Scientist: The target is a bacterial DUF4262 domain-containing protein, with this sequence: MLVMSANFDQEILEKIASFGCSVVHIPAEDDLPPFSFSVGITKTVAAPELIVIGLRQELAHVLINDYYEHLRGGETFRAGERYAGFLEGFDVVMARVAESFYEEYLGYNLGFYEGANFEVLQLIYPNTQGFWPWEAEADAWFRARQPLLQEEGR

The starting minibinder is: QFTWAEIYAALQSDDPRDQIAALYELYRARGRSLSEIGEELIRNPYDYSLEDVSEEELKEMLEEIAEELD

Predicted structure:
Amino acid sequence: MLVMSANFDQEILEKIASFGCSVVHIPAEDDLPPFSFSVGITKTVAAPELIVIGLRQELAHVLINDYYEHLRGGETFRAGERYAGFLEGFDVVMARVAESFYEEYLGYNLGFYEGANFEVLQLIYPNTQGFWPWEAEADAWFRARQPLLQEEGR
Amino acid sequence: QFTWAEIYAALQSDDPRDQIAALYELYRARGRSLSEIGEELIRNPYDYSLEDVSEEELKEMLEEIAEELD
């Protein structure tokens, strides 16, 4: 359910006001993978928003909440770095989302911030066998389900 | 304790009980109590793909699963 009603938008704003951020879930459509992203983190704690692509929304929701709670606790996350603790037994990589992807993936953040004056990290995860989407051992399905939102030049 | 592979598999299940058990393990690993996890799921059913389960059924499942995980 990408866009439902004015009540949906109001629920997002209410979550930002009460909790400090909201998480938006975009279901898979045709050949596009599902993805989830935060809205309001930059306003609340002056840190990048987070996007997770290719995971079921239940897991993505836990990961985005965990990211926000770490920020609330004073941690910072840097693009290009690996972090333990999000997925048992595996690191994740935080990578900067290029602004050219904002319209396709982050339209609600563009509306909420009235422009592109915010940063976004993509939480990149390995498959259940521990292979990253850029590794040859990761199968083509897994790579296609996690598009990398860095610069074109893949 | 659930590994990343086991959690991912449980979340792919069509049985909401498997999904809830996996969510409990995820949040328990992050230090949340069973009651805090249950409240999160009851307040946010859409976010966890639980919107088709009535609130009454969800509460019953949460109690049953929490007892089994203790």

All structures and binding effects here are model predictions, not experimental findings.

For the first step, is E40L predicted to help binding, hinder it, or neither?

Colleague: It is a large predicted hindrance. Glu40, in the binder's third helix, hydrogen-bonds to the target's Asn65. Leucine has no polar group to offer and finds no lasting contact, which probably explains the loss.

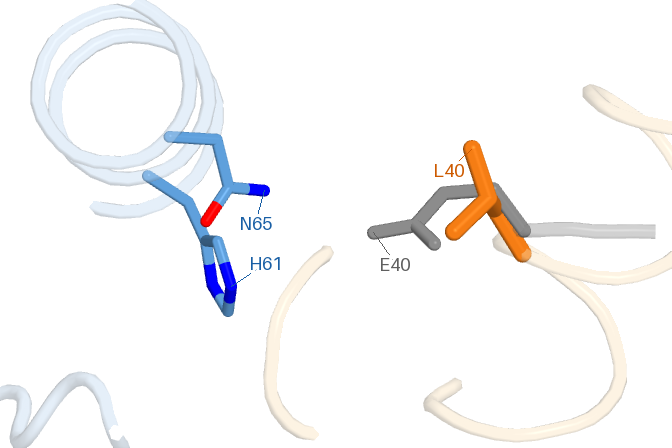
E40L beside the target's His61 and Asn65, with the old side chain gray, the new one orange and target residues blue. Throughout, dashed lines are the polar contacts of just the one model drawn; the text follows the consensus of the predictions, so the two can differ.

Scientist: Does W4Y make a better or worse binder in the model?

Colleague: A far better one, predicted strongly enough to become the parent sequence. In the binder's first helix, Trp4 lies against the target's Leu55, Leu59, Leu87, Phe90, Tyr125 and Thr128. Tyrosine keeps Leu87, Phe90 and Thr128 and hydrogen-bonds to the backbone of Pro126. The binder's Leu23 also leaves the target's Glu58. With less contact overall, I infer that the smaller ring fits this hydrophobic patch more comfortably.

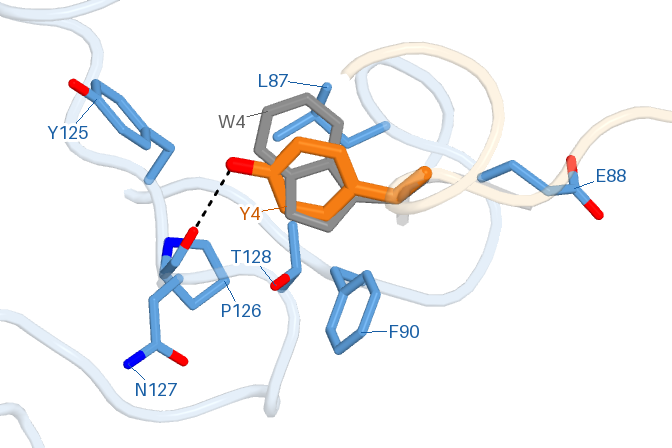
W4Y among target residues including Leu87, Phe90, Pro126 and Thr128.

Scientist: Is D47N a favourable change?

Colleague: No, it is predicted to be strongly unfavourable. From a binder loop, Asp47 forms a salt bridge with the target's Lys15, hydrogen bonds with His25 and Gln57, the latter through its backbone, and a contact with His61. Asparagine retains only His61. Losing that whole polar network may matter more than the charge itself.

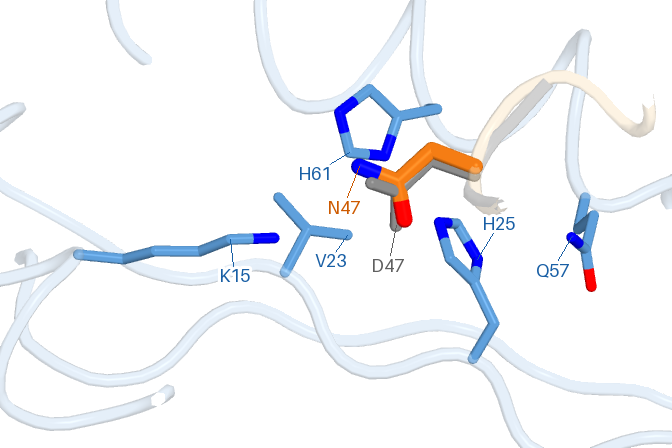
D47N with the target's Lys15, His25, Gln57 and His61.

Scientist: Is predicted binding preserved with Y48I?

Colleague: No, it is greatly reduced. The binder's loop residue Tyr48 rests on the target's Glu58 and His61 and hydrogen-bonds to Asn65. Isoleucine lacks both ring and hydroxyl, but the model cannot place this variant reliably, so its contacts are unknown.

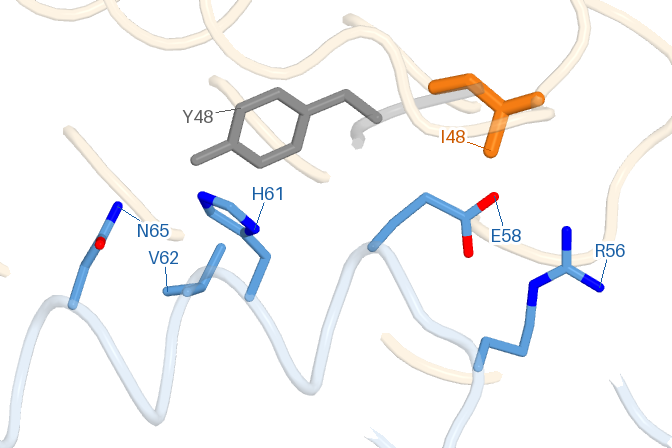
Y48I laid onto the parent's pose, near the target's Glu58, His61 and Asn65.

Scientist: Take Q12E and Q19I together. Does computed binding drop?

Colleague: No, it climbs in the prediction, and both mutations enter the parent sequence. Binder position 12, in the first helix, leans on the target's Arg56 before and after. In the second helix, Gln19 only grazes Arg56, and isoleucine has no stable contact. Glutamate could suit the nearby positive charge, but no salt bridge appears, and this step cannot separate the two mutations.

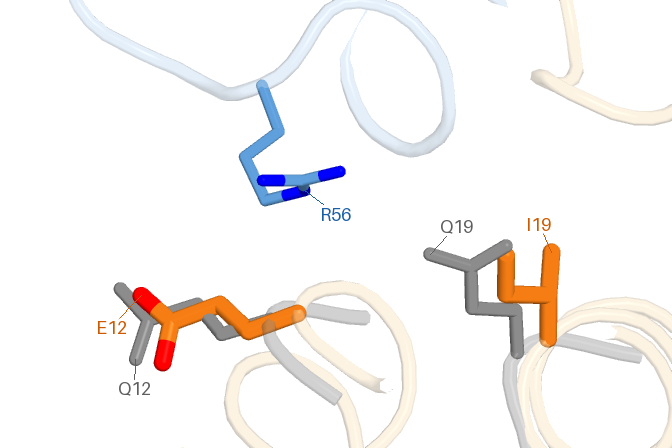
Q12E and Q19I with the target's Arg56.

Scientist: What would you anticipate from Y8A?

Colleague: A predicted decline. Tyr8, in the binder's first helix, sits against the target's Arg56 and Leu59 and hydrogen-bonds to the Arg56 backbone. Alanine maintains none of this and is probably too small to cover that surface.

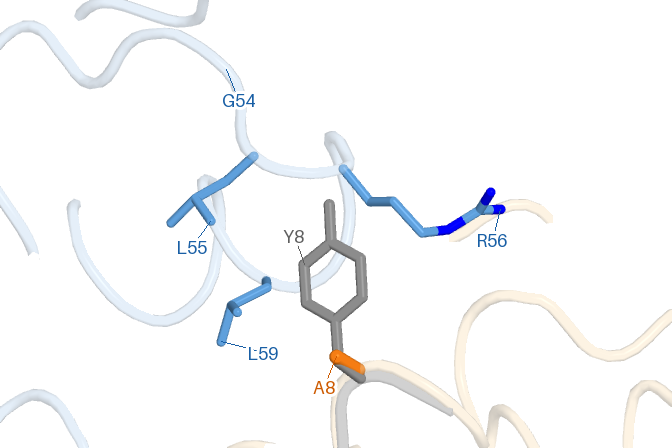
Y8A near the target's Leu55, Arg56 and Leu59.

Scientist: What is the verdict on L11Y?

Colleague: A hindrance, the model says. Leu11, also in the first helix, meets the target's Glu58 and Leu59 and makes a backbone hydrogen bond to Arg56. Tyrosine keeps that bond but lies against Arg56 instead. The binder's Ser13 gains a backbone bond to Arg56, while Tyr8 loses its bond and Glu12 its contact there. Leucine seems to fit this spot better.

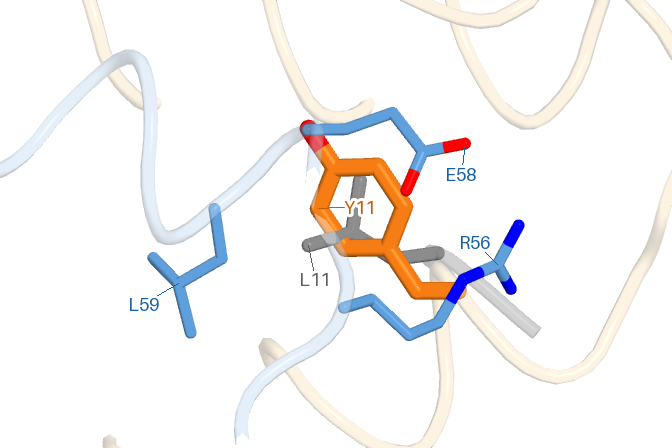
L11Y with the target's Arg56, Glu58 and Leu59.

Scientist: Better or worse with Y8L?

Colleague: A better predicted binder, so Leu8 joins the parent sequence. It gives up tyrosine's hydrogen bond and only brushes the target's Leu55, Arg56, Leu59 and Thr128. Those contacts don't explain the gain, though the contrast with alanine suggests that some hydrophobic bulk is useful.

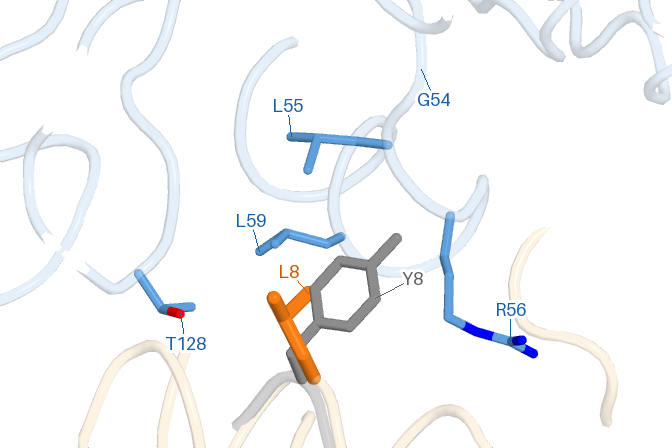
Y8L among the target's Leu55, Arg56, Leu59 and Thr128.

Scientist: Is the pair I7V and L23N favourable?

Colleague: No, it is very unfavourable in the prediction. In the binder's first helix, Val7 sits closer to the target's Leu59 than isoleucine does. In the second, position 23 skims the target's Glu58 and Val62 either way. Elsewhere, the binder's Tyr4 gains a backbone bond to Glu88 and Tyr46 reaches His25, but Asp47 and Tyr48 lose their hydrogen bonds to Gln57 and Asn65. That disturbed loop may be the cost, though neither mutation can be singled out.

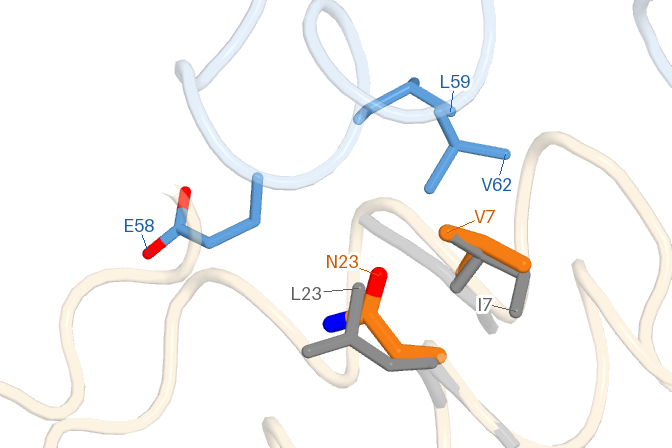
I7V and L23N with the target's Glu58, Leu59 and Val62.

Scientist: Does Y48M preserve binding?

Colleague: No, predicted binding falls sharply. Methionine keeps the target's Glu58 but loses His61 and Asn65. The binder's Tyr27 also lets go of Asn65, and Ser49 packs less against Glu58. A new salt bridge from Glu12 to the target's Arg56 and Leu23's return to Glu58 don't compensate. Together with isoleucine, this suggests that hydrophobicity alone cannot replace tyrosine.

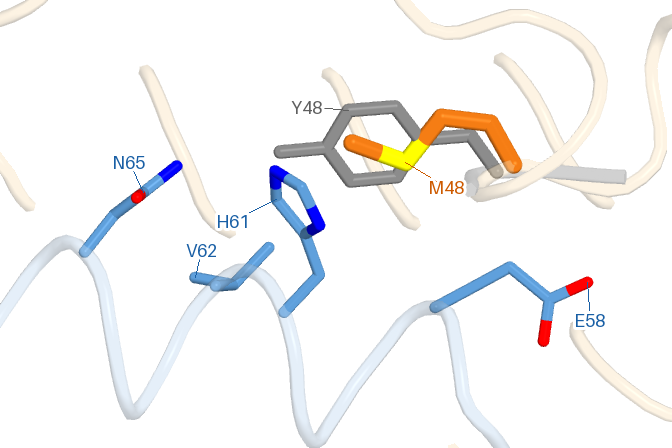
Y48M beside the target's Glu58, His61 and Asn65.

Scientist: Does binding drop with Y4M?

Colleague: Yes, it is expected to drop. Methionine still meets the target's Leu87 and Phe90, but loses Thr128 and the Pro126 bond. The binder's Ser13 and Asp14 pick up polar links to Arg56, while Leu11 leaves Glu58. A flexible chain probably fills this patch less well than a ring.

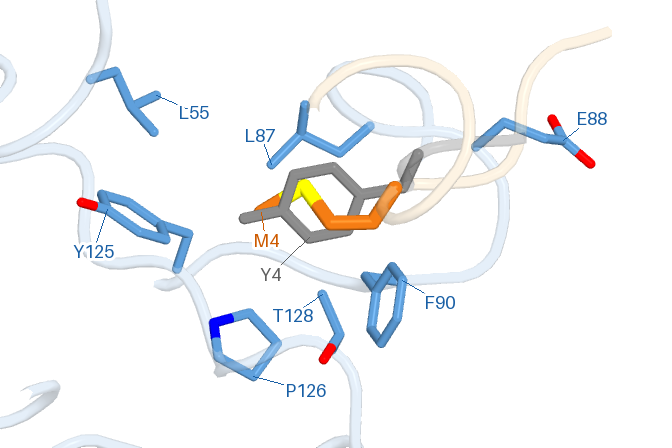
Y4M among the target's Leu87, Phe90, Pro126 and Thr128.

Scientist: What do you anticipate from I7V with L11E?

Colleague: A steep predicted decline. Neither new binder residue holds a contact, so Leu11's links to the target's Arg56, Glu58 and Leu59 disappear. The binder's Tyr4 and Ala5 leave Thr128 and the Pro126 bond goes, although Ser13 gains a backbone bond to Arg56. Glutamate plausibly suits neither hydrophobic Leu59 nor acidic Glu58, but valine may share the blame.

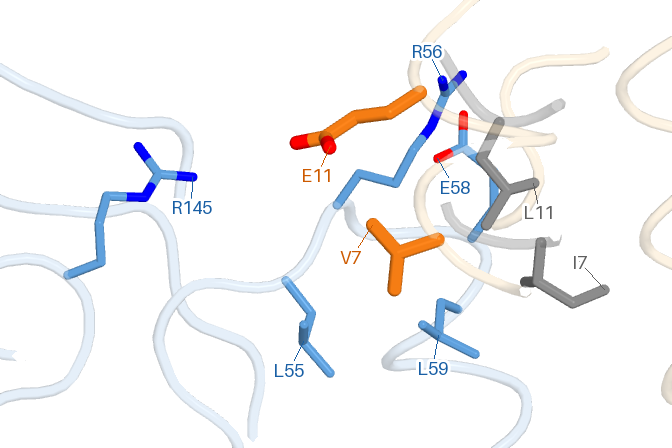
I7V and L11E near the target's Arg56, Glu58 and Leu59.

Scientist: Is E12Q a help, a hindrance, or neither?

Colleague: Neither, by prediction, so the parent sequence keeps Glu12. Both side chains rest on the target's Arg56. The charge seems dispensable, which points to Q19I as the likelier source of the earlier paired gain, although its contacts don't show why.

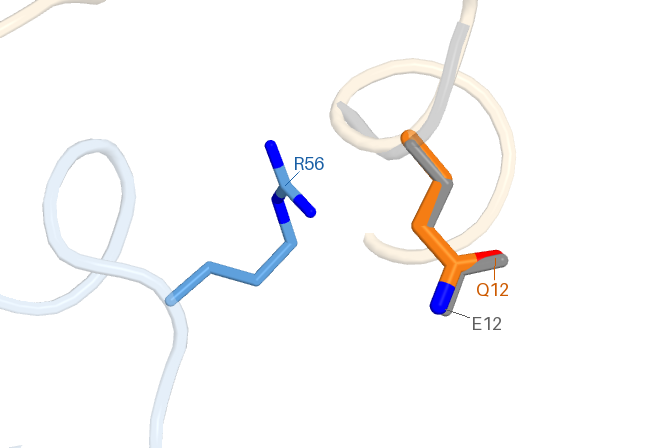
E12Q beside the target's Arg56.

Scientist: Does E40K make a better or worse binder?

Colleague: A far worse one in the model, with no trustworthy placement on the target. Lysine reverses the charge and cannot accept a hydrogen bond from the target's Asn65 as glutamate can. That fits the leucine result but remains an inference.

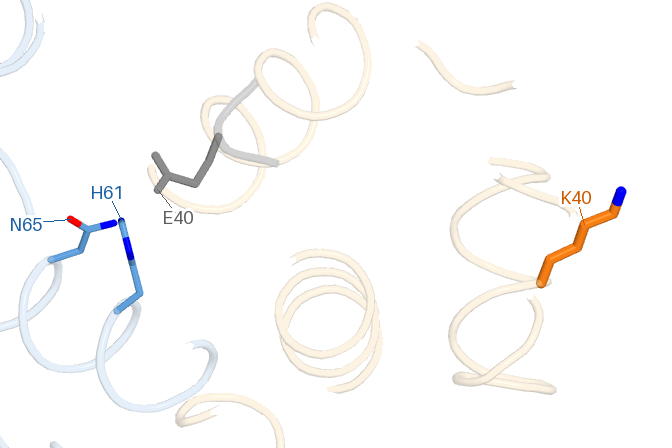
E40K laid onto the parent's pose, near the target's His61 and Asn65.

Scientist: Are A5I and E12D favourable together?

Colleague: No, they are computed to be unfavourable. Binder position 5, in the first helix, touches the target's Thr128 as either residue, and Asp12 replaces simple contact with a salt bridge to Arg56. These contacts don't account for the decline, and either mutation could be responsible.

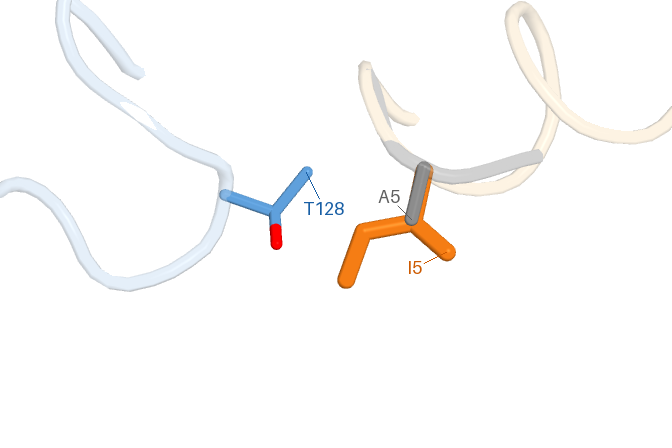
A5I beside the target's Thr128.

Scientist: Is binding preserved with S49D?

Colleague: Yes, essentially preserved in the prediction, and the parent sequence stays unchanged. The binder's loop residue Ser49 touches and hydrogen-bonds to the target's Glu58. Aspartate trades that bond for a salt bridge with Arg56, while bringing a negative charge close to Glu58. Attraction and repulsion may cancel.

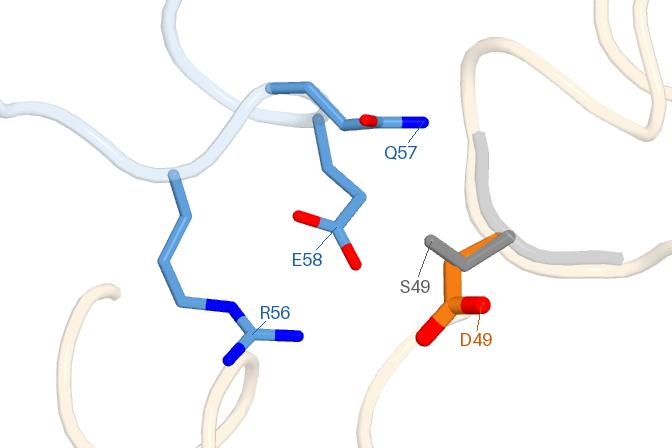
S49D with the target's Arg56, Gln57 and Glu58.

Scientist: Does binding drop with D47S?

Colleague: No, predicted binding holds steady, and Asp47 stays. Serine loses the salt bridge to the target's Lys15, but hydrogen-bonds to His25 and His61 and keeps the backbone bond to Gln57. The binder's Ile7 also settles against Leu59, and Asn44 against His61. Compared with asparagine, this suggests that holding His25 and Gln57 matters more than charge.

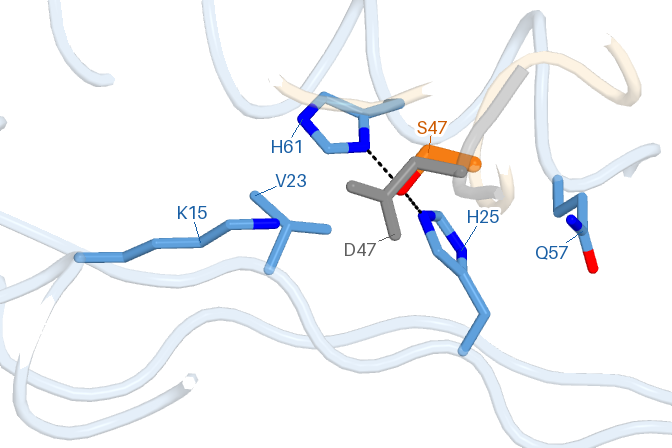
D47S among the target's Lys15, His25, Gln57 and His61.

Scientist: What would you expect from Y4F?

Colleague: Essentially no predicted change, so Tyr4 remains. Phenylalanine cannot bond to the target's Pro126, but keeps Leu87, Phe90 and Thr128 and adds Leu55 and Asn127. A single aromatic ring appears to be the useful feature, with the hydroxyl optional.

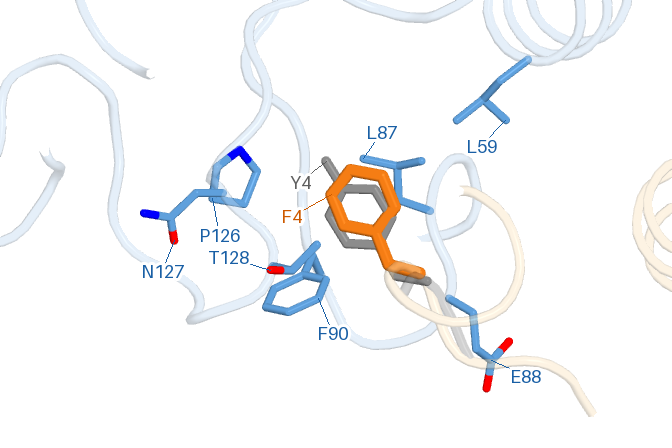
Y4F among the target's Leu87, Phe90, Asn127 and Thr128.

Scientist: And the verdict on R43E?

Colleague: Neither help nor hindrance in the model, and it isn't carried forward. Arg43, in the binder's third helix, just grazes the target's Phe19, and glutamate makes no lasting contact. The binder's Asp47 loses its salt bridge to Lys15, another sign that this pairing is dispensable.

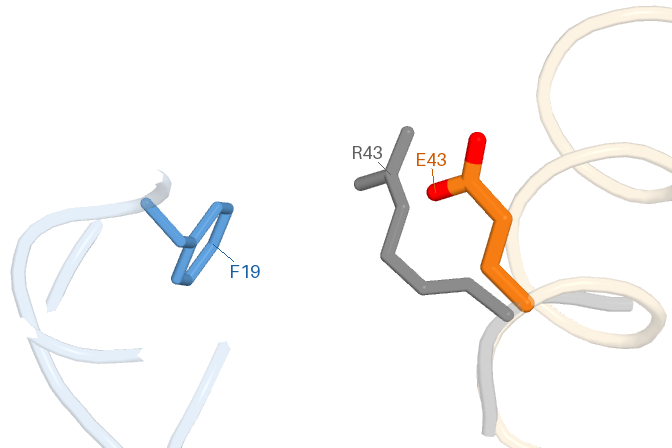
R43E near the target's Phe19.

Scientist: Which design comes out best overall?

Colleague: The one carrying W4Y, Y8L, Q12E and Q19I, predicted to bind far better than the start, with a confidently modelled interface: QFTYAEILAALESDDPRDIIAALYELYRARGRSLSEIGEELIRNPYDYSLEDVSEEELKEMLEEIAEELD

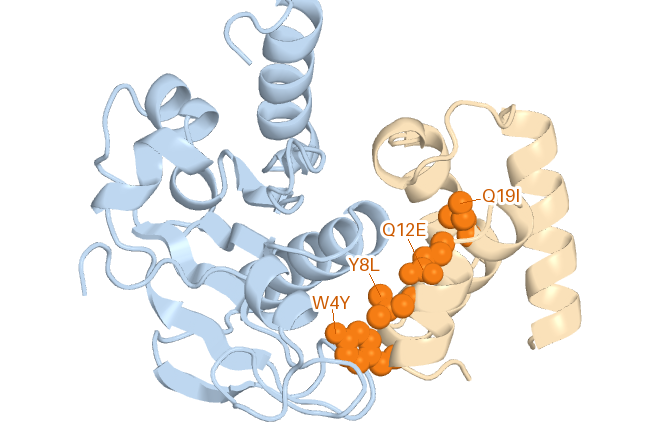
The final complex, with the target pale blue, the binder pale orange and side chains that differ from the start as orange spheres.

Scientist: So what does this target want from a binder?

Colleague: The predictions favour tyrosine or phenylalanine at binder position 4, against the target's Leu87, Phe90 and Thr128, over tryptophan or methionine. They favour leucine at 8 and at 11, near the target's Arg56 and Leu59. The binder's Glu40 and Tyr48 both engage the target's Asn65, and every replacement tried is predicted to cost heavily. Position 47 takes aspartate or serine, which hold the target's His25 and Gln57, but not asparagine.

The binder's Leu26, Tyr27 and Arg30 cover the target's Val62, with Arg30 also pairing with Asp66, though none of them is varied here. Positions 12, 43 and 49 tolerate a change of charge. The predictions argue against alanine at 8, tyrosine at 11 and disturbing the loop around 47 and 48, and against assuming that an extra salt bridge improves a design.